Student: The target is a DUF736 domain-containing protein from Hyphomicrobiales.

Target sequence: MTGDIQFDDFSITFANGKTLEFAELIADHFIVGGKTVPASVYSVSKPADPVLENGNRLCGSGKVSYVAAWNTGDDLTALAVFTGDEAPASDEEMCASYTYENR

Starting nanobody: QVQLQESGGGLVQPGGSLRLSCAASGFTLSKYNMNWVRQAPGEGREWVSSIDSYLGIPYYADSVKGRFTIARDNVKNTLYLLMDSLKSDDTAVYYCARTKDGWLTRNPDNYSWGQGTQVTVSS

Predicted complex (target, then binder):
């Protein structure tokens, strides 16, 4: 679970120590693979496009402004990040995601 | 050593179909997020499709959604891109790519690349 990312209700911390802090929980459901699932959707207080340990930007096309997290089944959690000015509707809008096994 | 070898490219008429293959060696393909990316002459790299390592969930660029299908065969350790309804705008070198970290990302700067296979759609 503790690969290169730490995630809680307040922030994502990337492997290089940079963080995306959440401002607000804006939804408790999300569309994943065409189906509505329980999820936590957060706004990001200071949108940014994090630079990863390899020196490249996570998204490349914009600043991360929203984050969604949900269980994918089989004791897995998915975390997705989104660019744009409006809250995302579905996982298809993501620029990147990270999946990990629950403890 | 990690190696990716693409094949299956060629010349096809608009509306035609191709299946690209990417044989992976030196790693277990199903443990990594895998990607297809393309580059037309004189242009930047364009993300085409990804498949998530855990559940095999596919994602597509809007420009190819509904026409292309990403798939993997874990027994053969091979990634595929099934391309239908091809258009002249699909002409490019197509690359199979492995993500270097644990992220599935649409930014191709984060990929390790193969040699590519040329797809040409005659107009």
């Amino acid at each position: 679970m503790t690969g290169d990312i730490q995630f809680d209700d307040f922030s994502i911390t990337f492997a290089n120590g940079k963080t995306l802090e959440f401002a607000e929980l804006i939804a408790d459901h999300f569309i994943v693979g065409g189906k509505t699932v329980p999820a936590s959707v957060y706004s990001v207080s200071k949108p940014a496009d994090p630079v990863l340990e390899n020196g490249n930007r996570l998204c490349g096309s914009g600043k991360v402004s929203y984050v969604a997290a949900w269980n994918t089944g089989d004791d897995l959690t998915a975390l997705a990040v989104f660019t744009g000015d409006e809250a995302p509707a579905s996982d298809e809008e993501m620029c990147a995601s990270y999946t990990y096994e629950n403890r | 050593q990690v190696q990716l070898q693409e094949s299956g490219g060629g010349l096809v008429q608009p509306g035609g179909s191709l299946r690209l293959s990417c044989a992976a060696s030196g790693f277990t393909l199903s443990k990594y997020n895998m990607n297809w990316v393309r580059q037309a002459p004189g242009e930047g790299r364009e993300w085409v499709s990804s498949i998530d390592s855990y559940l095999g969930i596919p994602y597509y660029a809007d420009s190819v959604k509904g026409r292309f299908t990403i798939a993997r065969d874990n027994v053969k350790n091979t990634l595929y891109l099934l391309m239908d309804s091809l258009k002249s705008d699909d002409t490019a070198v197509y690359y199979c790519a492995r993500t270097k970290d644990g992220w599935l990302t649409r930014n191709p700067d984060n990929y390790s690349w193969g040699q590519g296979t040329q797809v040409t759609v005659s107009s």

Tutor: Every structure and binding outcome here is a prediction from a modelled interface, not a measurement.

Student: Is the mutant with Ser53Ala in CDR2 and Lys100Gln in CDR3 a stronger binder than the starting design?

Tutor: No, it is predicted to be weaker. Neither original residue holds a steady contact with the target, yet the mutant cannot be placed on it with confidence. The contacts don't explain this, and the starting sequence remains the working design.

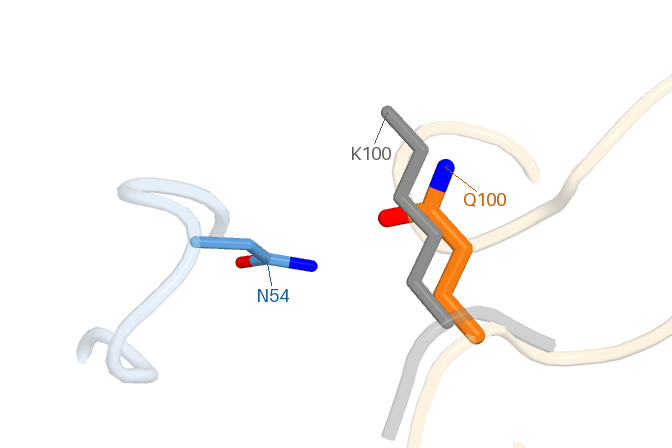
Binder swap Lys100Gln near target Asn54, with the old side chain gray, the new one orange and the target's residues blue. Here and below, any dashes link polar atoms that lie close in one sampled model; the text follows the consensus of the predictions, so the two can differ.

Student: Is Trp103Asn with Asn107Asp, both in CDR3, likely to harm binding?

Tutor: Yes, likely very harmful. The binder's Trp103 nestles against target Ile5, Phe14, Leu58, Val81, Ala96, Ser97 and Tyr98, a largely hydrophobic patch that a small polar asparagine probably cannot cover. Binder Asn107 hydrogen-bonds to the backbone of target Arg57 and rests against Cys59. The mutant has no reliable placement, and either swap could be responsible.

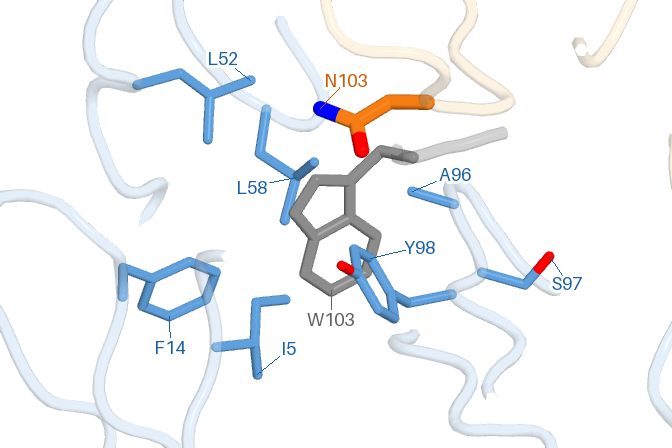
Trp103Asn among target Ile5, Phe14, Leu58, Ala96 and Tyr98.

Student: Give me a call on Leu104Val with Asn110Gly in CDR3: keep, cut, or indifferent?

Tutor: Cut; predicted binding worsens greatly, with no dependable binding mode. Binder Leu104 pairs its backbone with that of target Ser97, in a strand. Binder Asn110 hydrogen-bonds to target Asn54 and the backbone of Arg57. Valine could in principle keep the backbone bond, whereas glycine has no side chain to replace the amide, but the two effects aren't separated.

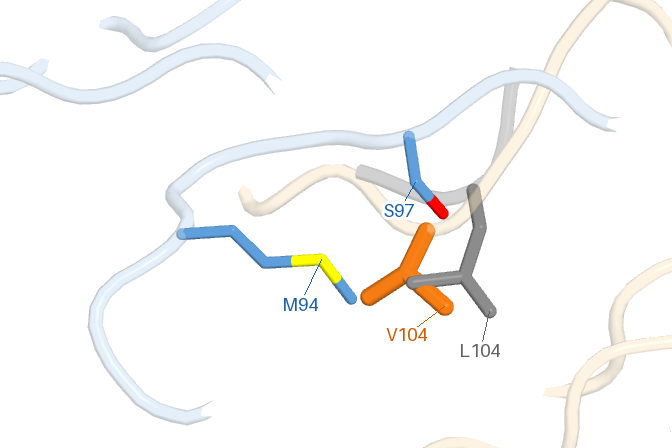
Leu104Val beside target Met94 and Ser97.

Student: Is binding worse or better with Tyr54Gly and Leu55Ile in CDR2?

Tutor: Much worse in the model, which finds no convincing complex. In the working design, Tyr54 lies against target Leu76 and Thr99, and the binder's Leu55 against target Thr72 and Leu76. Glycine removes one side chain and isoleucine reshapes the other, so together they probably spoil the fit over these strand residues.

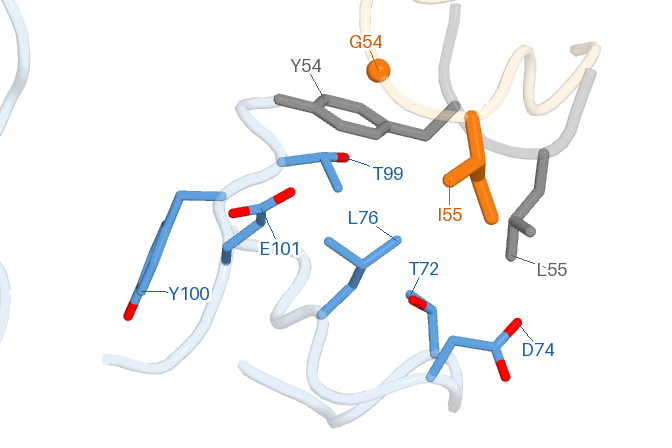
Tyr54Gly and Leu55Ile with target Thr72, Leu76 and Thr99.

Student: What's the verdict on Lys100Leu alone in CDR3?

Tutor: Unfavorable, with far weaker predicted binding and no settled position on the target. Binder Lys100 has no steady partner across the interface, so no lost contact accounts for this. Replacing its charge with a hydrophobic group might disturb the loop itself.

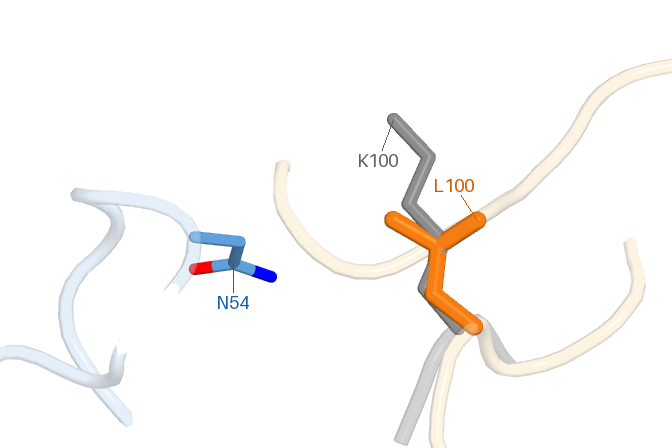
Lys100Leu near target Asn54.

Student: What's the effect of Leu55Tyr in CDR2 with Asp101Asn in CDR3?

Tutor: Negative, and strongly so in the prediction. Binder Leu55 fits against target Thr72 and Leu76, where a tyrosine ring may be too bulky. Binder Asp101 only grazes target Leu52 and Asn54, though its charge might help organize CDR3. With two swaps and no trustworthy structure, both ideas stay tentative.

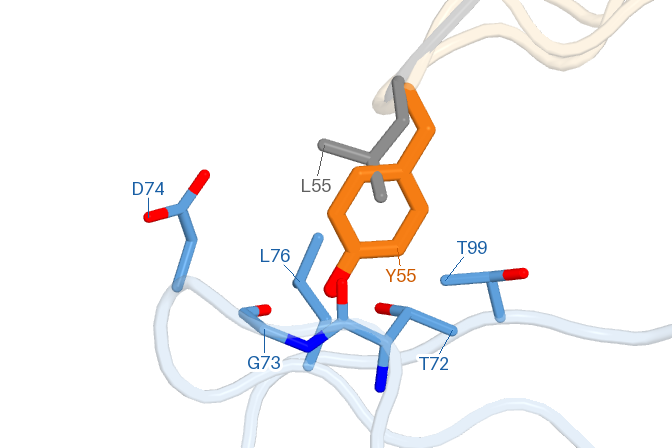
Leu55Tyr near target Thr72, Asp74, Leu76 and Thr99.

Student: Does the CDR3 mutant Leu104Thr bind more strongly than the working design?

Tutor: No, it is expected to bind far more weakly, and its placement is uncertain. Binder Leu104 bonds to target Ser97 through its backbone, which threonine also has, so that contact alone doesn't explain the loss. Threonine and the earlier valine both branch at the beta carbon, a shape that may suit this stretch of loop poorly.

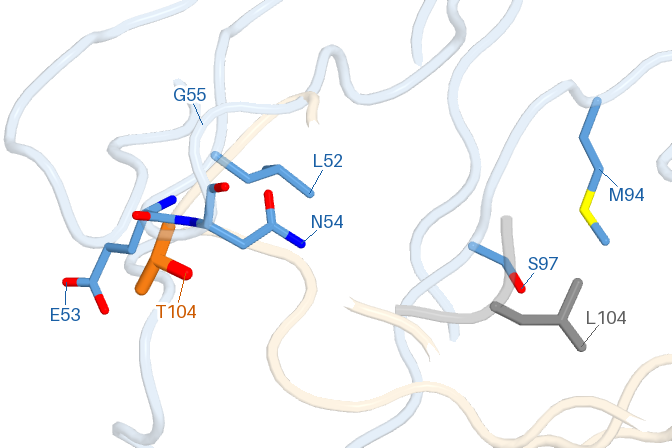
Leu104Thr with target Leu52, Asn54, Met94 and Ser97.

Student: Is Tyr54Gly in CDR2 with Gly102Asn in CDR3 likely to be harmful?

Tutor: Yes, a large loss is predicted, and no clear binding mode emerges. The binder again gives up the ring that covers target Leu76 and Thr99, while its Gly102 only brushes target Ser97 and Tyr98. Both mutants carrying Tyr54Gly fare badly, which makes the lost packing a suspect, although neither isolates it.

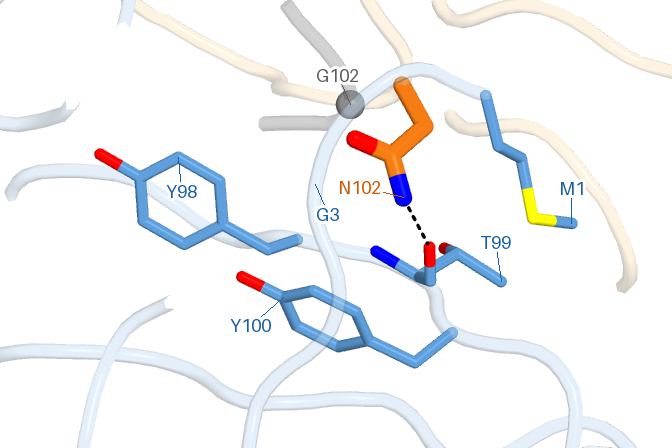
Gly102Asn near target Met1, Gly3 and Tyr98.

Student: Keep, cut, or indifferent on Thr99Asn in the binder's CDR3?

Tutor: Keep; predicted binding improves. Neither threonine nor asparagine here makes steady contact with the target, but farther along the loop, binder Asn107 gains packing against target Gly60. The swap may act indirectly by adjusting how CDR3 sits. Thr99Asn joins the working design.

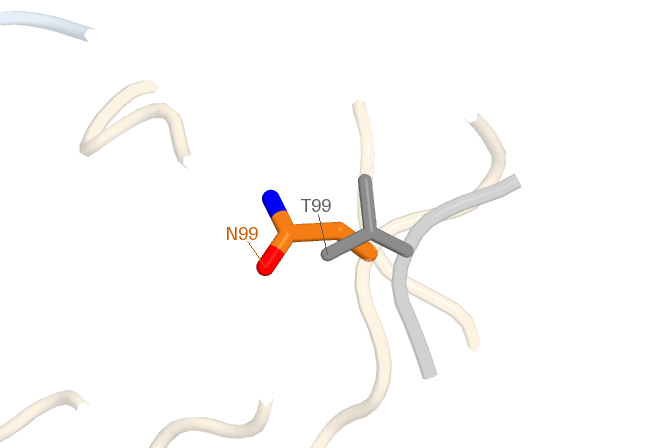
Binder swap Thr99Asn, with no target residue close enough to draw.

Student: Is binding worse or better with Asp52Glu and Tyr54Ile in CDR2?

Tutor: Better, by prediction, and both swaps carry forward. Binder Asp52 hydrogen-bonds to target Thr99, whereas the longer Glu52 only skims it. Binder Ile54 meets target Leu76 and Thr99 as tyrosine does, suggesting that this patch accepts a hydrophobic side chain without a ring. These contacts don't show why the pair improves, and neither swap can take the credit alone.

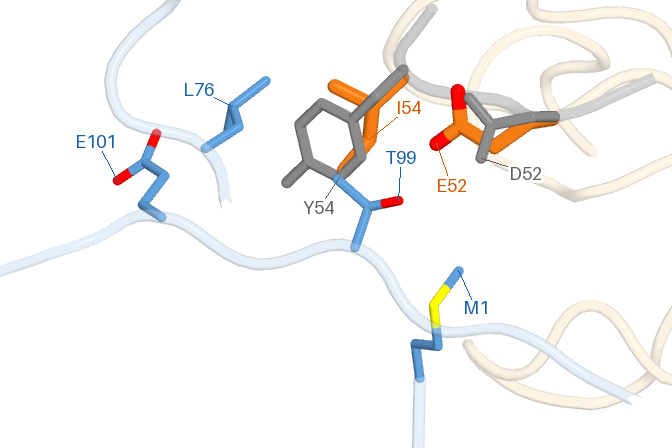
Tyr54Ile and Asp52Glu with target Met1, Leu76, Thr99 and Glu101.

Student: What's the verdict on Glu52Leu in CDR2 with Asn107Glu in CDR3?

Tutor: Unfavorable, with much weaker modelled binding and no reliable complex. Binder Glu52 has little contact to lose, but Asn107 bonds to the backbone of target Arg57 and lies against Cys59 and Gly60. Glutamate is longer, charged and normally unable to donate a hydrogen bond, so it may fit that loop badly. The leucine could contribute too.

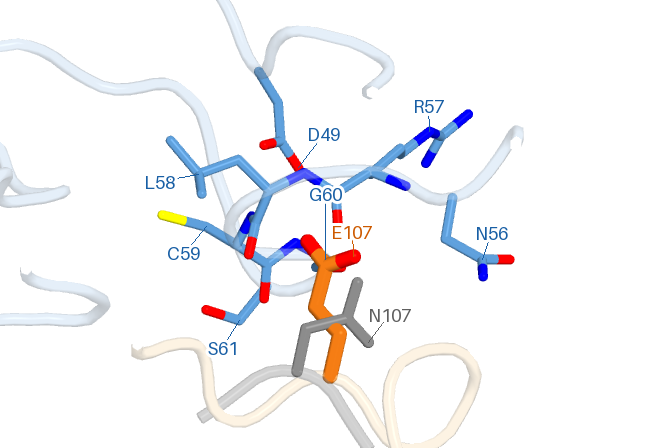
Asn107Glu beside target Asn56, Arg57, Leu58, Cys59 and Gly60.

Student: A verdict on the effect of Asp101Glu with Thr105Ser, both in CDR3?

Tutor: Negative. The computed loss is large, leaving the binder's position unresolved. Binder Thr105 hydrogen-bonds to the backbone of target Leu58; serine keeps the hydroxyl but lacks the methyl group that may orient it. Binder Asp101 lightly touches target Leu52 and Asn54, and glutamate extends its charge farther out. Either of these mild-looking swaps could matter.

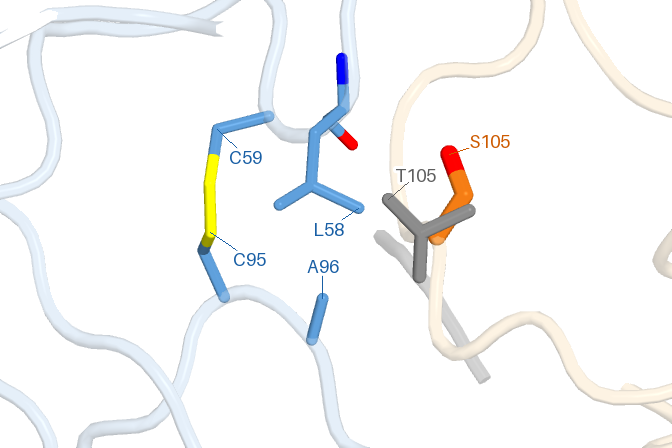
Thr105Ser with target Leu58, Cys59, Cys95 and Ala96.

Student: Is the CDR3 mutant with Trp103Val and Arg106Trp a stronger binder than the working design?

Tutor: No, far weaker in the prediction, with no credible docking. Valine is hydrophobic but probably too small to span the patch around target Phe14, Leu58 and Tyr98. Binder Arg106 hydrogen-bonds to the backbone of target Met94, and both packs against Cys95 and pairs backbones with it. A rigid tryptophan there may disrupt that arrangement as well.

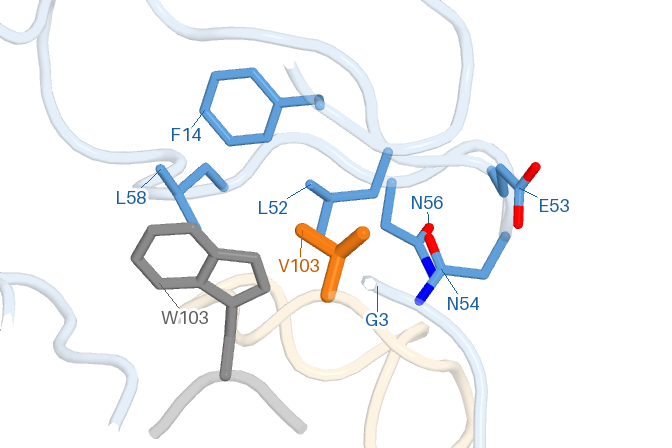
Trp103Val near target Phe14, Leu52, Asn54 and Leu58.

Student: Is Glu52Val in CDR2 with Thr105Ser in CDR3 likely to hurt binding?

Tutor: Yes, a severe drop is predicted, and the new contacts can't be established. Binder Glu52 scarcely reaches target Thr99, while binder Thr105 supplies the bond to target Leu58. A second poor result with Thr105Ser suggests that the methyl group matters, though another swap accompanies it each time.

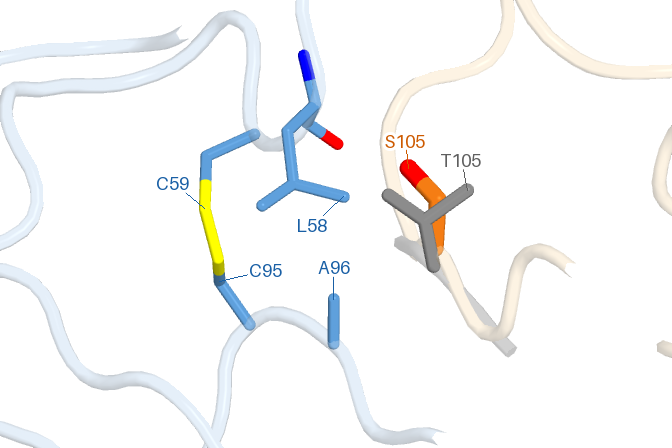
Thr105Ser alongside target Leu58, Cys59, Cys95 and Ala96.

Student: Give me a call on Gly102Lys with Pro108Gln in CDR3: keep, cut, or indifferent?

Tutor: Keep; modelled binding improves, and both enter the working design. Binder Gly102 makes only glancing contact with target Met1, Ser97 and Tyr98. Lysine there forms a salt bridge with target Asp4 and packs against Tyr98, roles that suit its positive tip and long hydrocarbon stem. Binder position 108 has no steady contact as either proline or glutamine. The lysine offers a plausible explanation, but removing proline might also help the loop settle.

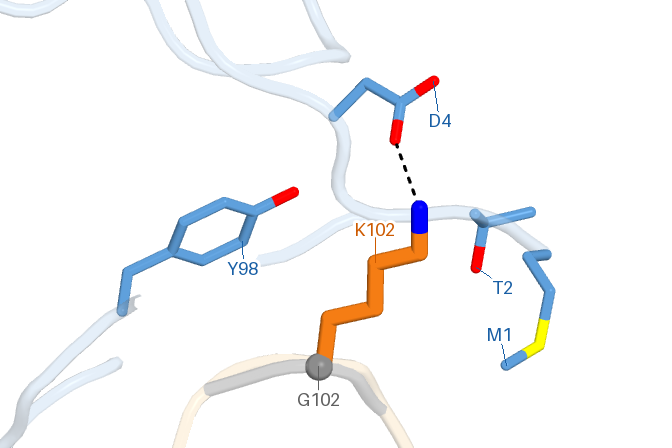
Gly102Lys with target Met1, Thr2, Asp4 and Tyr98.

Student: Is binding worse or better with Lys31Ser in CDR1 and Asn107Asp in CDR3?

Tutor: Much worse, according to the model. Binder position 31 has no steady contact before or after. Its Asp107 still lies against target Cys59, but loses the bond to the Arg57 backbone and the packing on Gly60. Elsewhere, binder Arg106 stops packing against target Cys95, while binder Tyr59 gains a hydrogen bond to target Asp91. A likely reading is that asparagine donates a hydrogen bond to a backbone carbonyl, which aspartate cannot do.

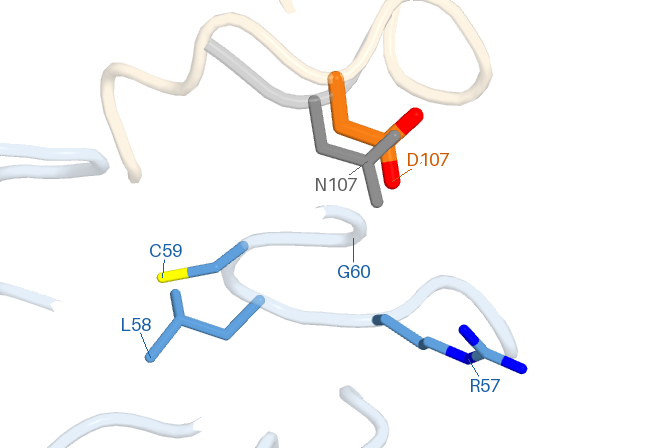
Asn107Asp beside target Arg57, Leu58, Cys59 and Gly60.

Student: What's the verdict on Lys102Gly with Asn110Phe in CDR3?

Tutor: Unfavorable: predicted binding falls steeply, and no well-defined complex remains. Glycine removes the side chain that engages target Asp4 and Tyr98, while phenylalanine cannot reproduce the amide's bonds to target Asn54 and Arg57. Earlier working designs dock with glycine at binder position 102, so Asn110Phe probably adds damage of its own.

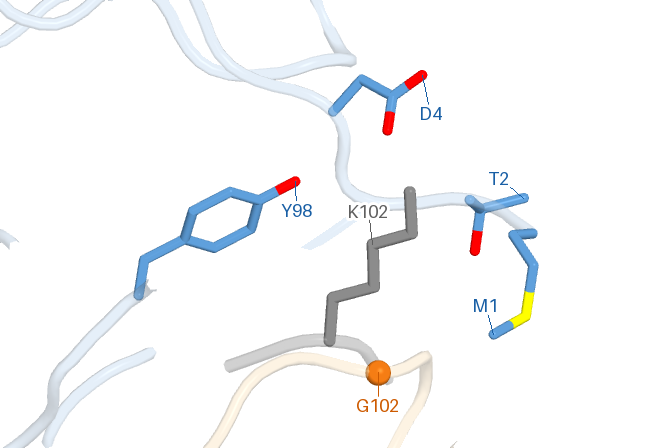
Lys102Gly near target Met1, Thr2, Asp4 and Tyr98.

Student: What does Asn107Glu alone in CDR3 do to binding?

Tutor: Negative, by a wide predicted margin, and the mutant can't be reliably placed. This single swap removes the amide that bonds to the backbone of target Arg57 and sits against Cys59 and Gly60. Together with the aspartate mutants, it suggests that this target loop favors a compact, neutral hydrogen-bond donor over an acid.

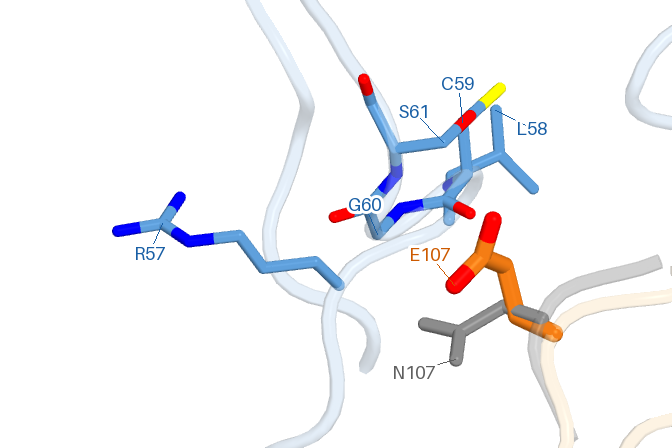
Asn107Glu with target Arg57, Leu58, Cys59, Gly60 and Ser61.

Student: Which design comes out best overall?

Tutor: The working design carrying Asp52Glu, Tyr54Ile, Thr99Asn, Gly102Lys and Pro108Gln. It is predicted to bind far better than the start, with moderate confidence in its modelled interface.

Final sequence: QVQLQESGGGLVQPGGSLRLSCAASGFTLSKYNMNWVRQAPGEGREWVSSIESILGIPYYADSVKGRFTIARDNVKNTLYLLMDSLKSDDTAVYYCARNKDKWLTRNQDNYSWGQGTQVTVSS

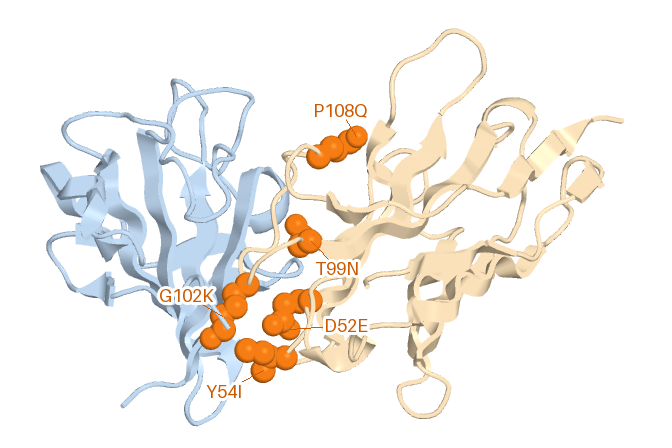
The whole final complex, with the target pale blue, the binder pale orange and the side chains that differ from the start as orange spheres.

Student: So what does this target want from a binder?

Tutor: The predictions favor an interface carried mainly by CDR3. The binder's large aromatic Trp103 covers the hydrophobic patch, while its Leu104 and Arg106 pair backbones with target Ser97 and Cys95. Neutral polar side chains at binder Thr105, Asn107 and Asn110 hydrogen-bond to the target loop running from Asn54 to Gly60. A long, positive Lys102 on the binder reaches target Asp4 and Tyr98, and is favored together with binder Gln108.

In CDR2, they favor hydrophobic Ile54 and Leu55 around target Leu76, with binder Glu52 alongside. The binder's Tyr59 rests against target Met94 and its framework Lys65 forms a salt bridge with target Glu92, though no swap tests either.

They argue against acids at binder position 107 and threonine at 104. Less certainly, because the swaps come in pairs, they disfavor small residues at 103, glycine at 54, serine at 105 and losing the amide at 110. Binder positions without steady contacts need care too: the predictions favor asparagine at 99 and keeping lysine at 100.